The target is the F5/8 type C domain of Drosophila melanogaster Neurexin-4.

Target sequence: CNQPLMERAVLTATSSLTERGPDKARLNGNAAWTPVENTYNHFLTLDLGDPRMVRKIATMGRMHTDEFVTEYIVQYSDDGEFWRSYVNPTSEPQMFKGNSDGNSIHYNVFEVPIIAQWVRINPTRWHDRISMRVELYGC

Starting binder: MTDREALRELARRYDLDADDLIRAYERGRGDPREYYRQFKRALPGEGVDFFVNPLKDGRVQMLFTKGDRRPLLVFLDPDDDSRSRIRDLFRDR

Computed backbone of the complex, before any changes:
Amino acid sequence: CNQPLMERAVLTATSSLTERGPDKARLNGNAAWTPVENTYNHFLTLDLGDPRMVRKIATMGRMHTDEFVTEYIVQYSDDGEFWRSYVNPTSEPQMFKGNSDGNSIHYNVFEVPIIAQWVRINPTRWHDRISMRVELYGC
Amino acid sequence: MTDREALRELARRYDLDADDLIRAYERGRGDPREYYRQFKRALPGEGVDFFVNPLKDGRVQMLFTKGDRRPLLVFLDPDDDSRSRIRDLFRDR
């Protein structure tokens, strides 16, 4: 239960710069998703098509730049409308450490797996500019 | 603090109508899905987003965002009005 889950996923976002849309957020791409501004109200939504068990997330920044997300929170949904935050043991949103450069991959494990069709990434800290590529793993 | 006090503080920090938030809260009757519906109606998407997370201890956690303002966590407890709170998502970091 460690397969990449996003091959057929539909990716959407709150906003994006030209040529930096959510379709550019795939991990093996040479660009990234970049919202129009560096604020806390932007997120990337990953519609997996069916409910999946999501165990791990990988992130990267924008290749060959200093633009990357250093911290994010994750939400998920069974219907695309009612969203829950992935929480830590004290029941507050889990702050996941992100990337430290634009090129390197960083992994985070969901110790309690997410079971959902929709997963949402909400950057909360970044270097230079929010820019993100992502993959989810599970079954 | 009380649920209503937390919502009035949210309204103050985000320049929102406190009466609208309190009516949504009252109509939600402590049910997380109904809170979602009522707050969605009260906040017509004018740069404010929110997420509802029912907690194992019976409280309902809500995360609010508005533009470049700092995100706010609000904890509502319809069964024990003394356990409500509002705080900055980031705390003092």

Every structure and outcome here comes from computational prediction, and none has been measured in the laboratory.

Round 1 makes four substitutions in the binder, Pro32Leu+Gly67Thr+Arg69Val+Arg93Tyr. Pro32, in helix 3, grazes target Phe82, and loop residues Gly67 and Arg69 brush the target loop around Tyr40. The terminal Arg93 forms a salt bridge with target Glu71 while lying against the like-charged target Arg125. The variant ranks lower than the start, which remains the incumbent. No reliable complex emerges, and the loss cannot be assigned to any one substitution.

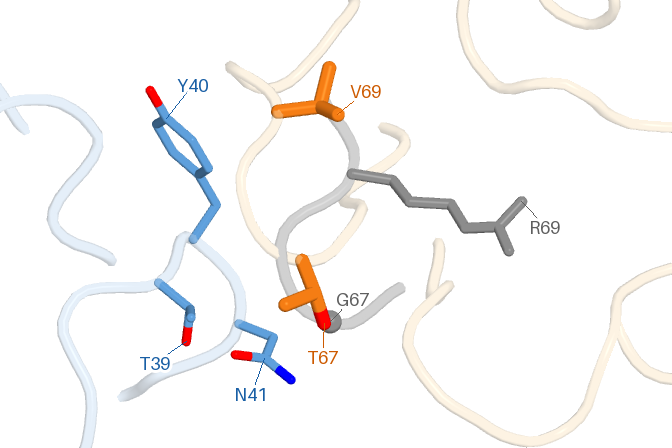
Gly67Thr and Arg69Val beside target Thr39, Tyr40 and Asn41, with old side chains in gray, new ones in orange and target residues in blue. Each close-up shows one of several predicted models, with close polar atoms joined by dashes; the discussion ignores those that don't recur across predictions.

Round 2 tries Lys56Pro at a binder loop position with no steady target contact. The design is predicted to bind more weakly, and its placement is uncertain. Proline restricts the backbone and may distort the turn just after strand 1, which does meet the target.

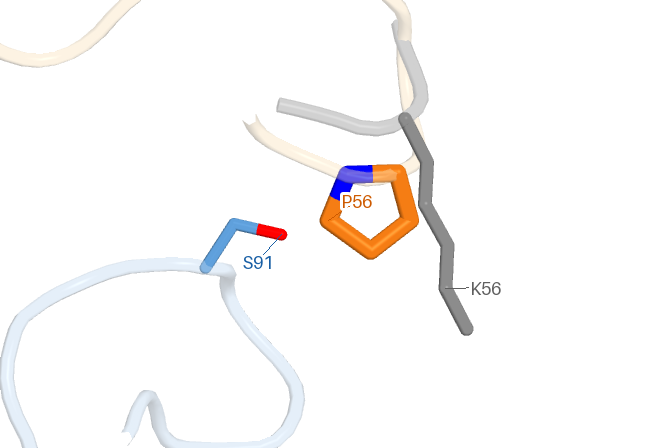
Lys56Pro near target Ser91.

Round 3 introduces Asp68Tyr in a binder loop, where the aspartate only skims target Thr39 and Tyr40. The variant ranks far higher and becomes the incumbent. Tyr68 packs against target Thr39, while binder Arg91 loses its salt bridge to target Glu92. In this background, firmer contact with Thr39 plausibly helps to seat the loop.

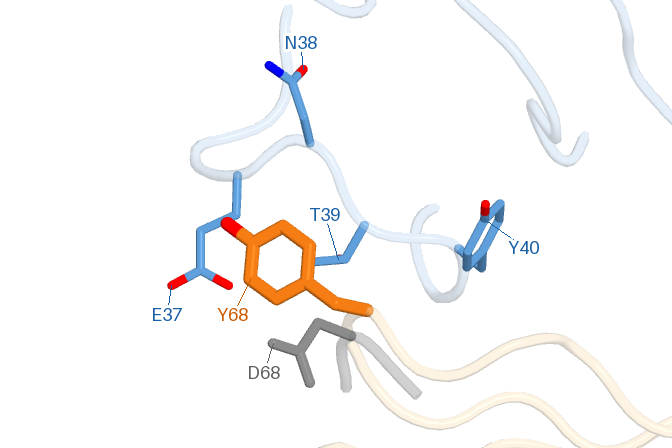
Asp68Tyr with target Glu37, Asn38, Thr39 and Tyr40.

Round 4 makes Val52Ala in strand 1, where valine rests on target Phe82 and shares a backbone hydrogen bond with target Trp83. The result ranks lower. Alanine keeps both interactions, but its neighbours shift: despite some gains elsewhere, binder Phe51 leaves target Phe43 and binder Pro54 leaves target Arg84. The branched valine probably holds the strand in position better.

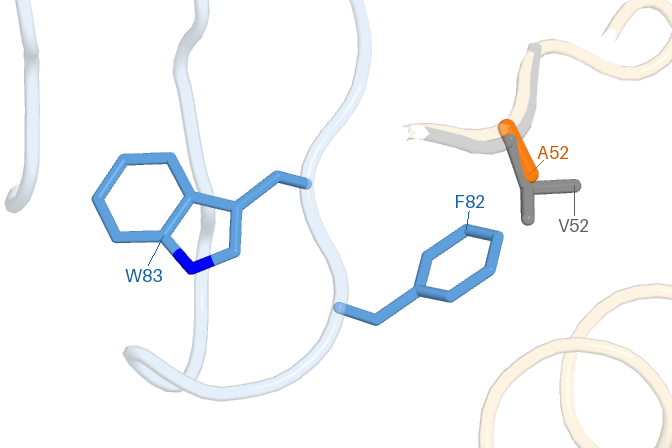
Val52Ala beside target Phe82 and Trp83.

Round 5, Tyr68Asn, replaces the loop residue lying on target Thr39. Predicted binding is far weaker, with no dependable pose. The small amide apparently cannot supply the support that the ring gives this version of the interface.

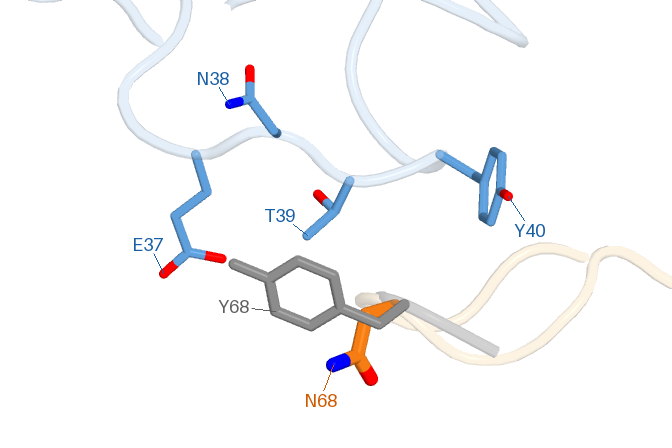
Tyr68Asn along the target segment from Glu37 to Tyr40.

Round 6 combines Val52Tyr+Tyr68Trp+Arg69Leu+Leu73Lys. Binder Val52 and Tyr68 rest on target Phe82 and Thr39 respectively, Arg69 grazes target Tyr40, and Leu73 in strand 3 packs against target Pro93. The combination ranks far lower and cannot be placed reliably. Crowding at position 52 or a charge at the nonpolar Pro93 contact could be responsible, but neither is tested alone.

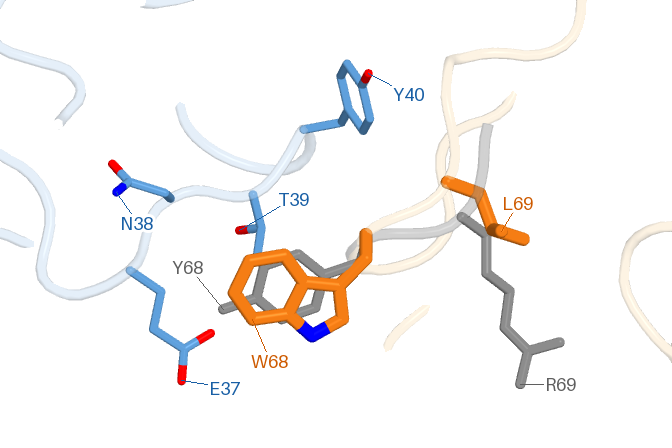
Tyr68Trp and Arg69Leu near target Glu37, Asn38, Thr39 and Tyr40.

Round 7 reverses the charge of the binder's terminal residue with Arg93Asp, removing the arginine that lies by target Glu71 and Arg125. The ranking is essentially unchanged, and the incumbent stays. Asp93 has no lasting contact, but binder Phe75, Phe90 and Arg91 gain contacts with target Glu92, Arg125 and Thr90 respectively. The terminal salt bridge seems dispensable, perhaps because repulsion from Arg125 offsets it.

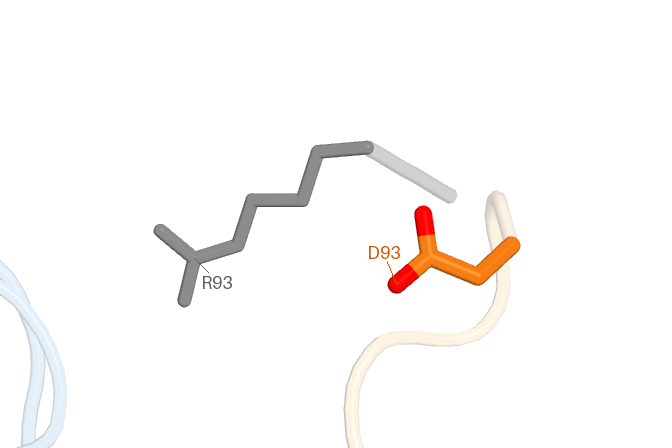
Arg93Asp, with the old binder overlaid on the new pose and no target residue near enough to draw.

Round 8 tests Phe51Leu+Asn53Leu+Gln61Lys+Gly67Tyr. The binder's loop residue Phe51 packs against target Phe43, Gln75 and Arg120, and Asn53 in strand 1 skims target Arg84, Ser85 and Val87. Gln61, in strand 2, hydrogen-bonds to the backbone of target Ser91, and Gly67 pairs its backbone with that of target Tyr40. The variant is predicted to bind far more weakly. Without a trustworthy pose, the cost of disturbing each contact remains unknown.

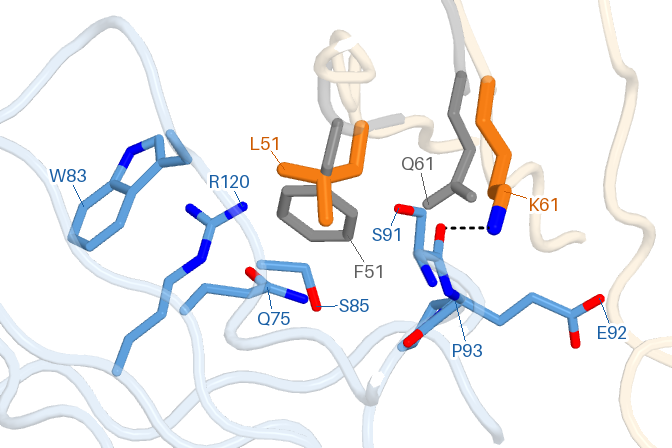
Phe51Leu and Gln61Lys among target residues including Gln75, Trp83, Ser91 and Arg120.

Round 9 applies Arg33Tyr+Asp49Leu+Asn53Thr+Arg87Lys. Arg33, in helix 3, pairs with target Asp79 and lies on target Phe82, while Arg87, in strand 4, pairs with target Glu92. Loop residue Asp49 touches target Phe43, and binder Asn53 makes only glancing contacts. The design ranks far lower, and its pose is unresolved. Losing the Arg33 salt bridge is one plausible cause among several.

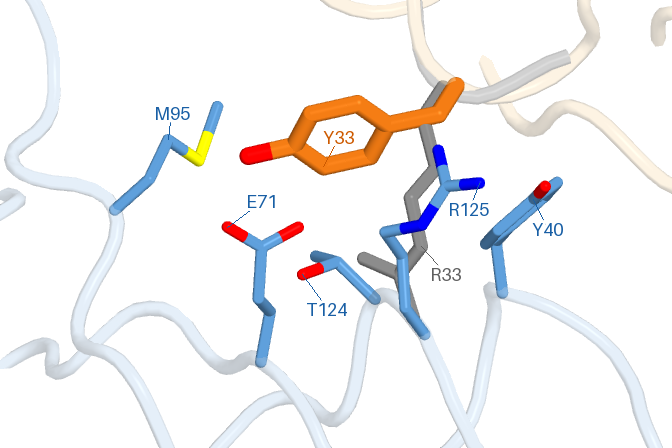
Arg33Tyr, with the old binder overlaid on the new pose and target Tyr40, Glu71, Met95, Thr124 and Arg125 drawn.

Round 10 brings Pro44Ala+Phe51Pro+Gln61Leu+Ser84Asp. Binder loop residues Pro44 and Ser84 have no steady contacts, Phe51 sits on target Phe43, Gln75 and Arg120, and Gln61 bonds to target Ser91. This set ranks higher and is carried forward. Pro51 packs against target Gln75, Trp83 and Arg84, Leu61 meets target Pro93, and the other two remain uninvolved. Binder Lys40 and Asp49 gain salt bridges to target Glu81 and Arg120, although binder Arg87, Leu89 and Phe90 lose contacts. A stiffer approach to strand 1 and a nonpolar partner for Pro93 may both contribute.

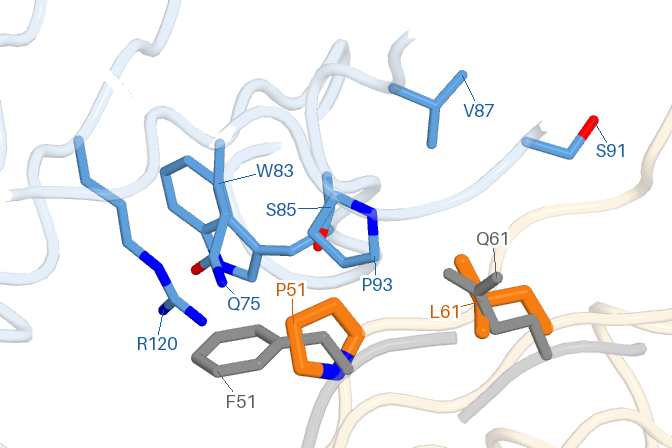
Phe51Pro and Gln61Leu with target residues including Gln75, Trp83, Ser91 and Pro93.

Round 11 makes Lys40Arg+Asp49Glu+Asn53Gln+Leu63Tyr. Binder Lys40, in helix 3, and Asp49 hold the new salt bridges. Asn53 lies on target Arg84 and bonds to the backbone of target Ser85, and Leu63 in strand 2 grazes target Ile73, Gln75, Ser85 and Pro93. Far weaker binding is predicted, with no credible pose. Every replacement is larger and none alters charge, which suggests a problem of fit.

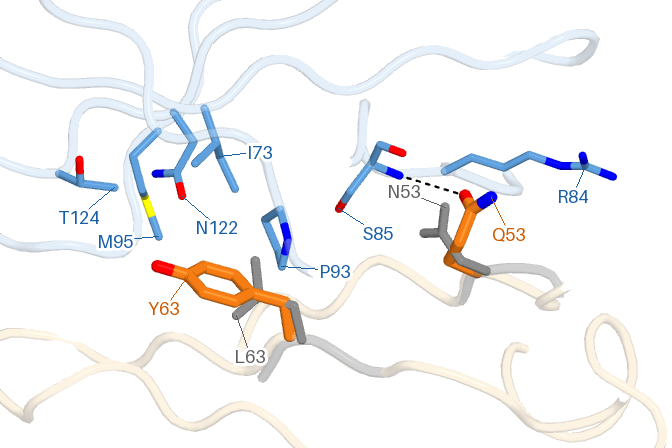
Asn53Gln and Leu63Tyr near target residues including Ile73, Arg84, Ser85 and Pro93.

Round 12 tries Asp3Asn+Asp49Asn+Pro51Phe+Asn53Asp. Binder Asp3, in helix 1, has no stable contact, Asp49 pairs with target Arg120, Pro51 lies by target Trp83, and Asn53 meets target Arg84 and Ser85. The variant ranks about level with the incumbent and is not kept. Asn49 trades the salt bridge for a hydrogen bond to the backbone of target Asn41, Phe51 packs against target Gln75, Trp83 and Arg120, and Asp53 pairs with target Arg84. Gains and losses appear to balance.

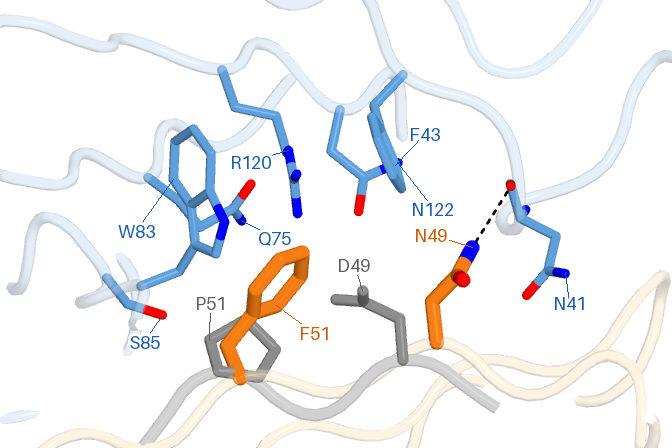
Pro51Phe and Asp49Asn with target residues including Asn41, Phe43, Trp83 and Arg120.

Round 13 introduces Glu5Asp+Tyr25Phe+Tyr68Asp+Ile86Phe. Binder Tyr68 by now only brushes target Thr39 and Tyr40, and the others, in helix 1, helix 2 and strand 4, make no steady contact. The design is predicted to bind more tightly and becomes the incumbent. Asp68 packs against target Thr39, and binder Arg87, Leu89 and Phe90 regain target Glu92, Met95 and Tyr40 respectively, though binder Gly67 loses its backbone bond. Tyrosine is evidently not required in this background. The other substitutions still do not touch the target and may act through the binder's fold, but their shares cannot be separated.

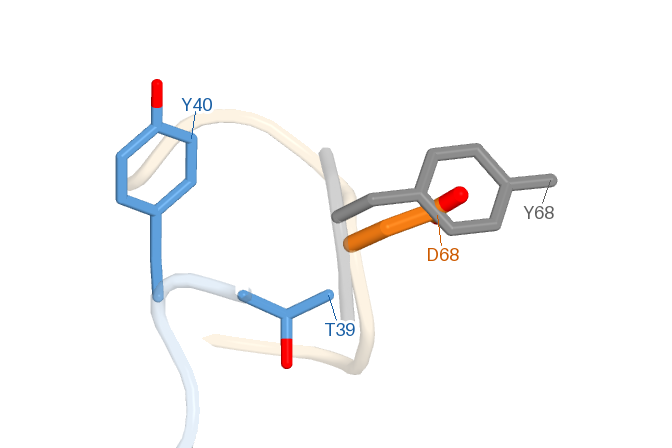
Tyr68Asp beside target Thr39 and Tyr40.

Round 14 tests Asp49Trp+Arg87Lys+Leu89Phe+Phe90Val. Binder Asp49 and Arg87 pair with target Arg120 and Glu92. In the binder's tail, Leu89 covers target Ile73 and Met95, and Phe90 covers target Tyr40, Met95 and Thr124. The result ranks far lower, with no reliable placement. Removing the charge at position 49 and reshaping the hydrophobic pair are both likely liabilities.

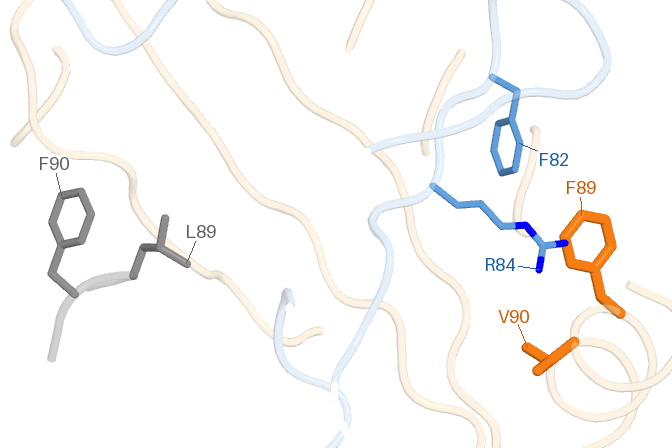
Leu89Phe and Phe90Val, with the old binder overlaid on the new pose and target Phe82 and Arg84 drawn.

Round 15 combines Asp31Ser+Pro51Asn+Gly67Asp+Leu73Ile. In the binder's loops, Asp31 has no steady partner, Pro51 rests on target Gln75, Trp83 and Arg84, and Gly67 skims target Thr39 to Asn41. Leu73 lies on target Pro93. Predicted binding weakens. Asn51 keeps target Trp83 and bonds to target Ser85 but gives up the remaining packing, while contacts at the other substituted positions are unchanged. A ring may suit position 51 better than an amide.

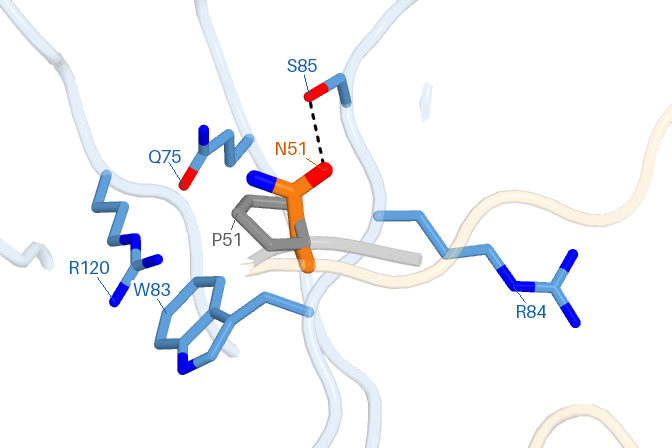
Pro51Asn among target Gln75, Trp83, Arg84, Ser85 and Arg120.

Round 16 applies Tyr36Phe+Asp49Glu+Leu61Tyr+Asp68Glu. Tyr36, in helix 3, packs against target Glu81 and Phe82 and hydrogen-bonds to the Glu81 backbone. Binder Asp49, Leu61 and Asp68 meet target Arg120, Pro93 and Thr39 respectively. The variant ranks far lower. Phe36 keeps the packing but lacks the hydrogen bond, and Glu68 approaches the like-charged target Glu37. Either could be costly, whereas Glu49 retains its salt bridge and Tyr61 adds contact with target Val87.

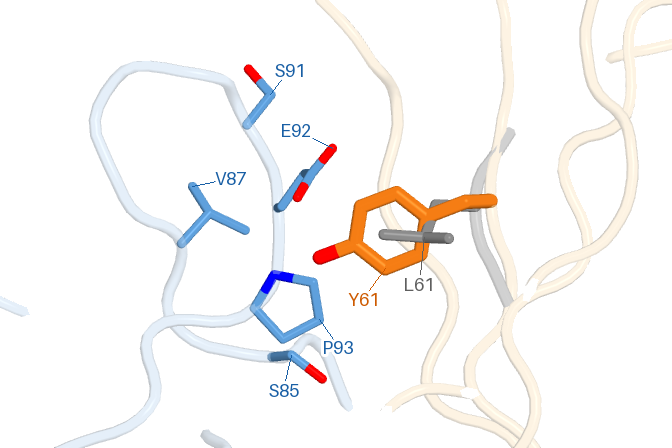
Leu61Tyr with target Ser85, Val87, Ser91, Glu92 and Pro93.

Round 17 makes Pro51Gln+Asn53Gln+Lys66Arg+Ser82Asp. Binder Pro51 and Asn53 lie along target Trp83 to Ser85, loop residue Lys66 grazes target Asn41, and binder Ser82, also in a loop, has no steady contact. The design is predicted to bind far more weakly. Gln51 exchanges packing for hydrogen bonds to target Gln75 and Ser85, Gln53 keeps the old contacts, and Arg66 and Asp82 engage nothing. Binder Tyr36, Asp49 and Val52 all lose interactions, suggesting a wider disturbance that the new bonds do not repay.

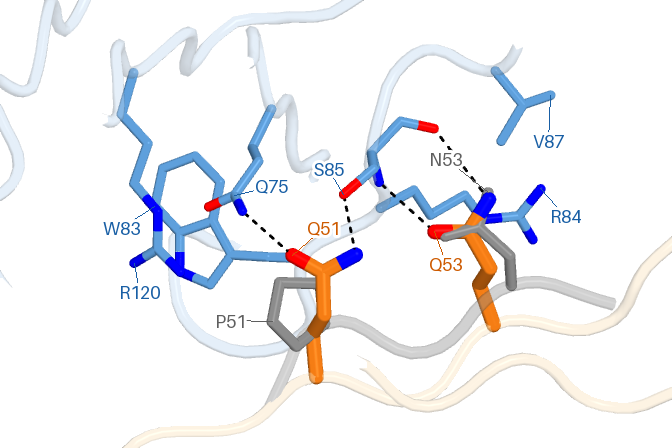
Pro51Gln and Asn53Gln near target residues including Gln75, Trp83, Arg84 and Ser85.

Round 18 tries Asp68Thr at the loop contact with target Thr39. The ranking holds about steady, and Asp68 is retained. Threonine makes the same contact, so the negative charge seems unimportant here.

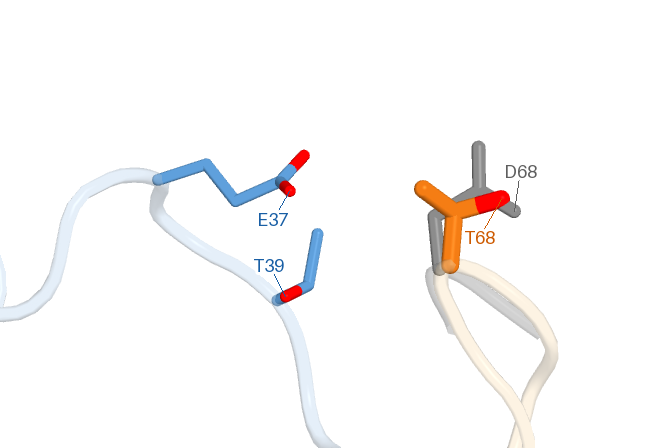
Asp68Thr beside target Glu37 and Thr39.

The best design is the incumbent from round 13, which ranks far higher than the start. It carries Glu5Asp+Tyr25Phe+Pro44Ala+Phe51Pro+Gln61Leu+Ser84Asp+Ile86Phe, with position 68 back at aspartate, and its interface is confidently predicted.

Final binder: MTDRDALRELARRYDLDADDLIRAFERGRGDPREYYRQFKRALAGEGVDFPVNPLKDGRVLMLFTKGDRRPLLVFLDPDDDSRDRFRDLFRDR

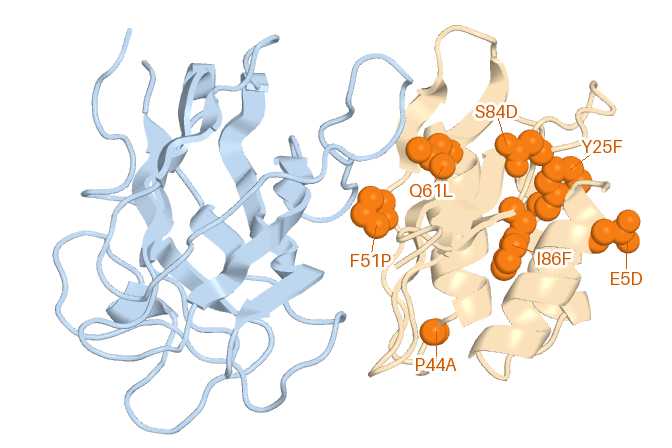
The final complex, with the target in pale blue, the binder in pale orange and side chains that differ from the start as orange spheres.

The predictions favor a binder that lays strand 1 along target Phe82 to Ser85, with valine rather than alanine at position 52 and a ring, proline or phenylalanine, at 51. Around this strand, the best design uses the Tyr36 hydroxyl to reach the backbone of target Glu81, and sets Arg33, Lys40, Asp49 and Arg87 opposite target Asp79, Glu81, Arg120 and Glu92. Nonpolar side chains complete the surface, with Leu61 and Leu73 on target Pro93, and Leu89 and Phe90 around target Met95. Apart from Val52, these preferences rest on modelled contacts and grouped substitutions.

At binder position 68, contact with target Thr39 appears useful, but the side chain depends on context: tyrosine helps greatly in the early design, while aspartate or threonine serves in the later one. The binder's terminal residue tolerates a charge reversal. The predictions disfavor proline at binder position 56 and, less certainly, amides at 51, an acid reaching toward target Glu37, and enlarging several interface side chains at once.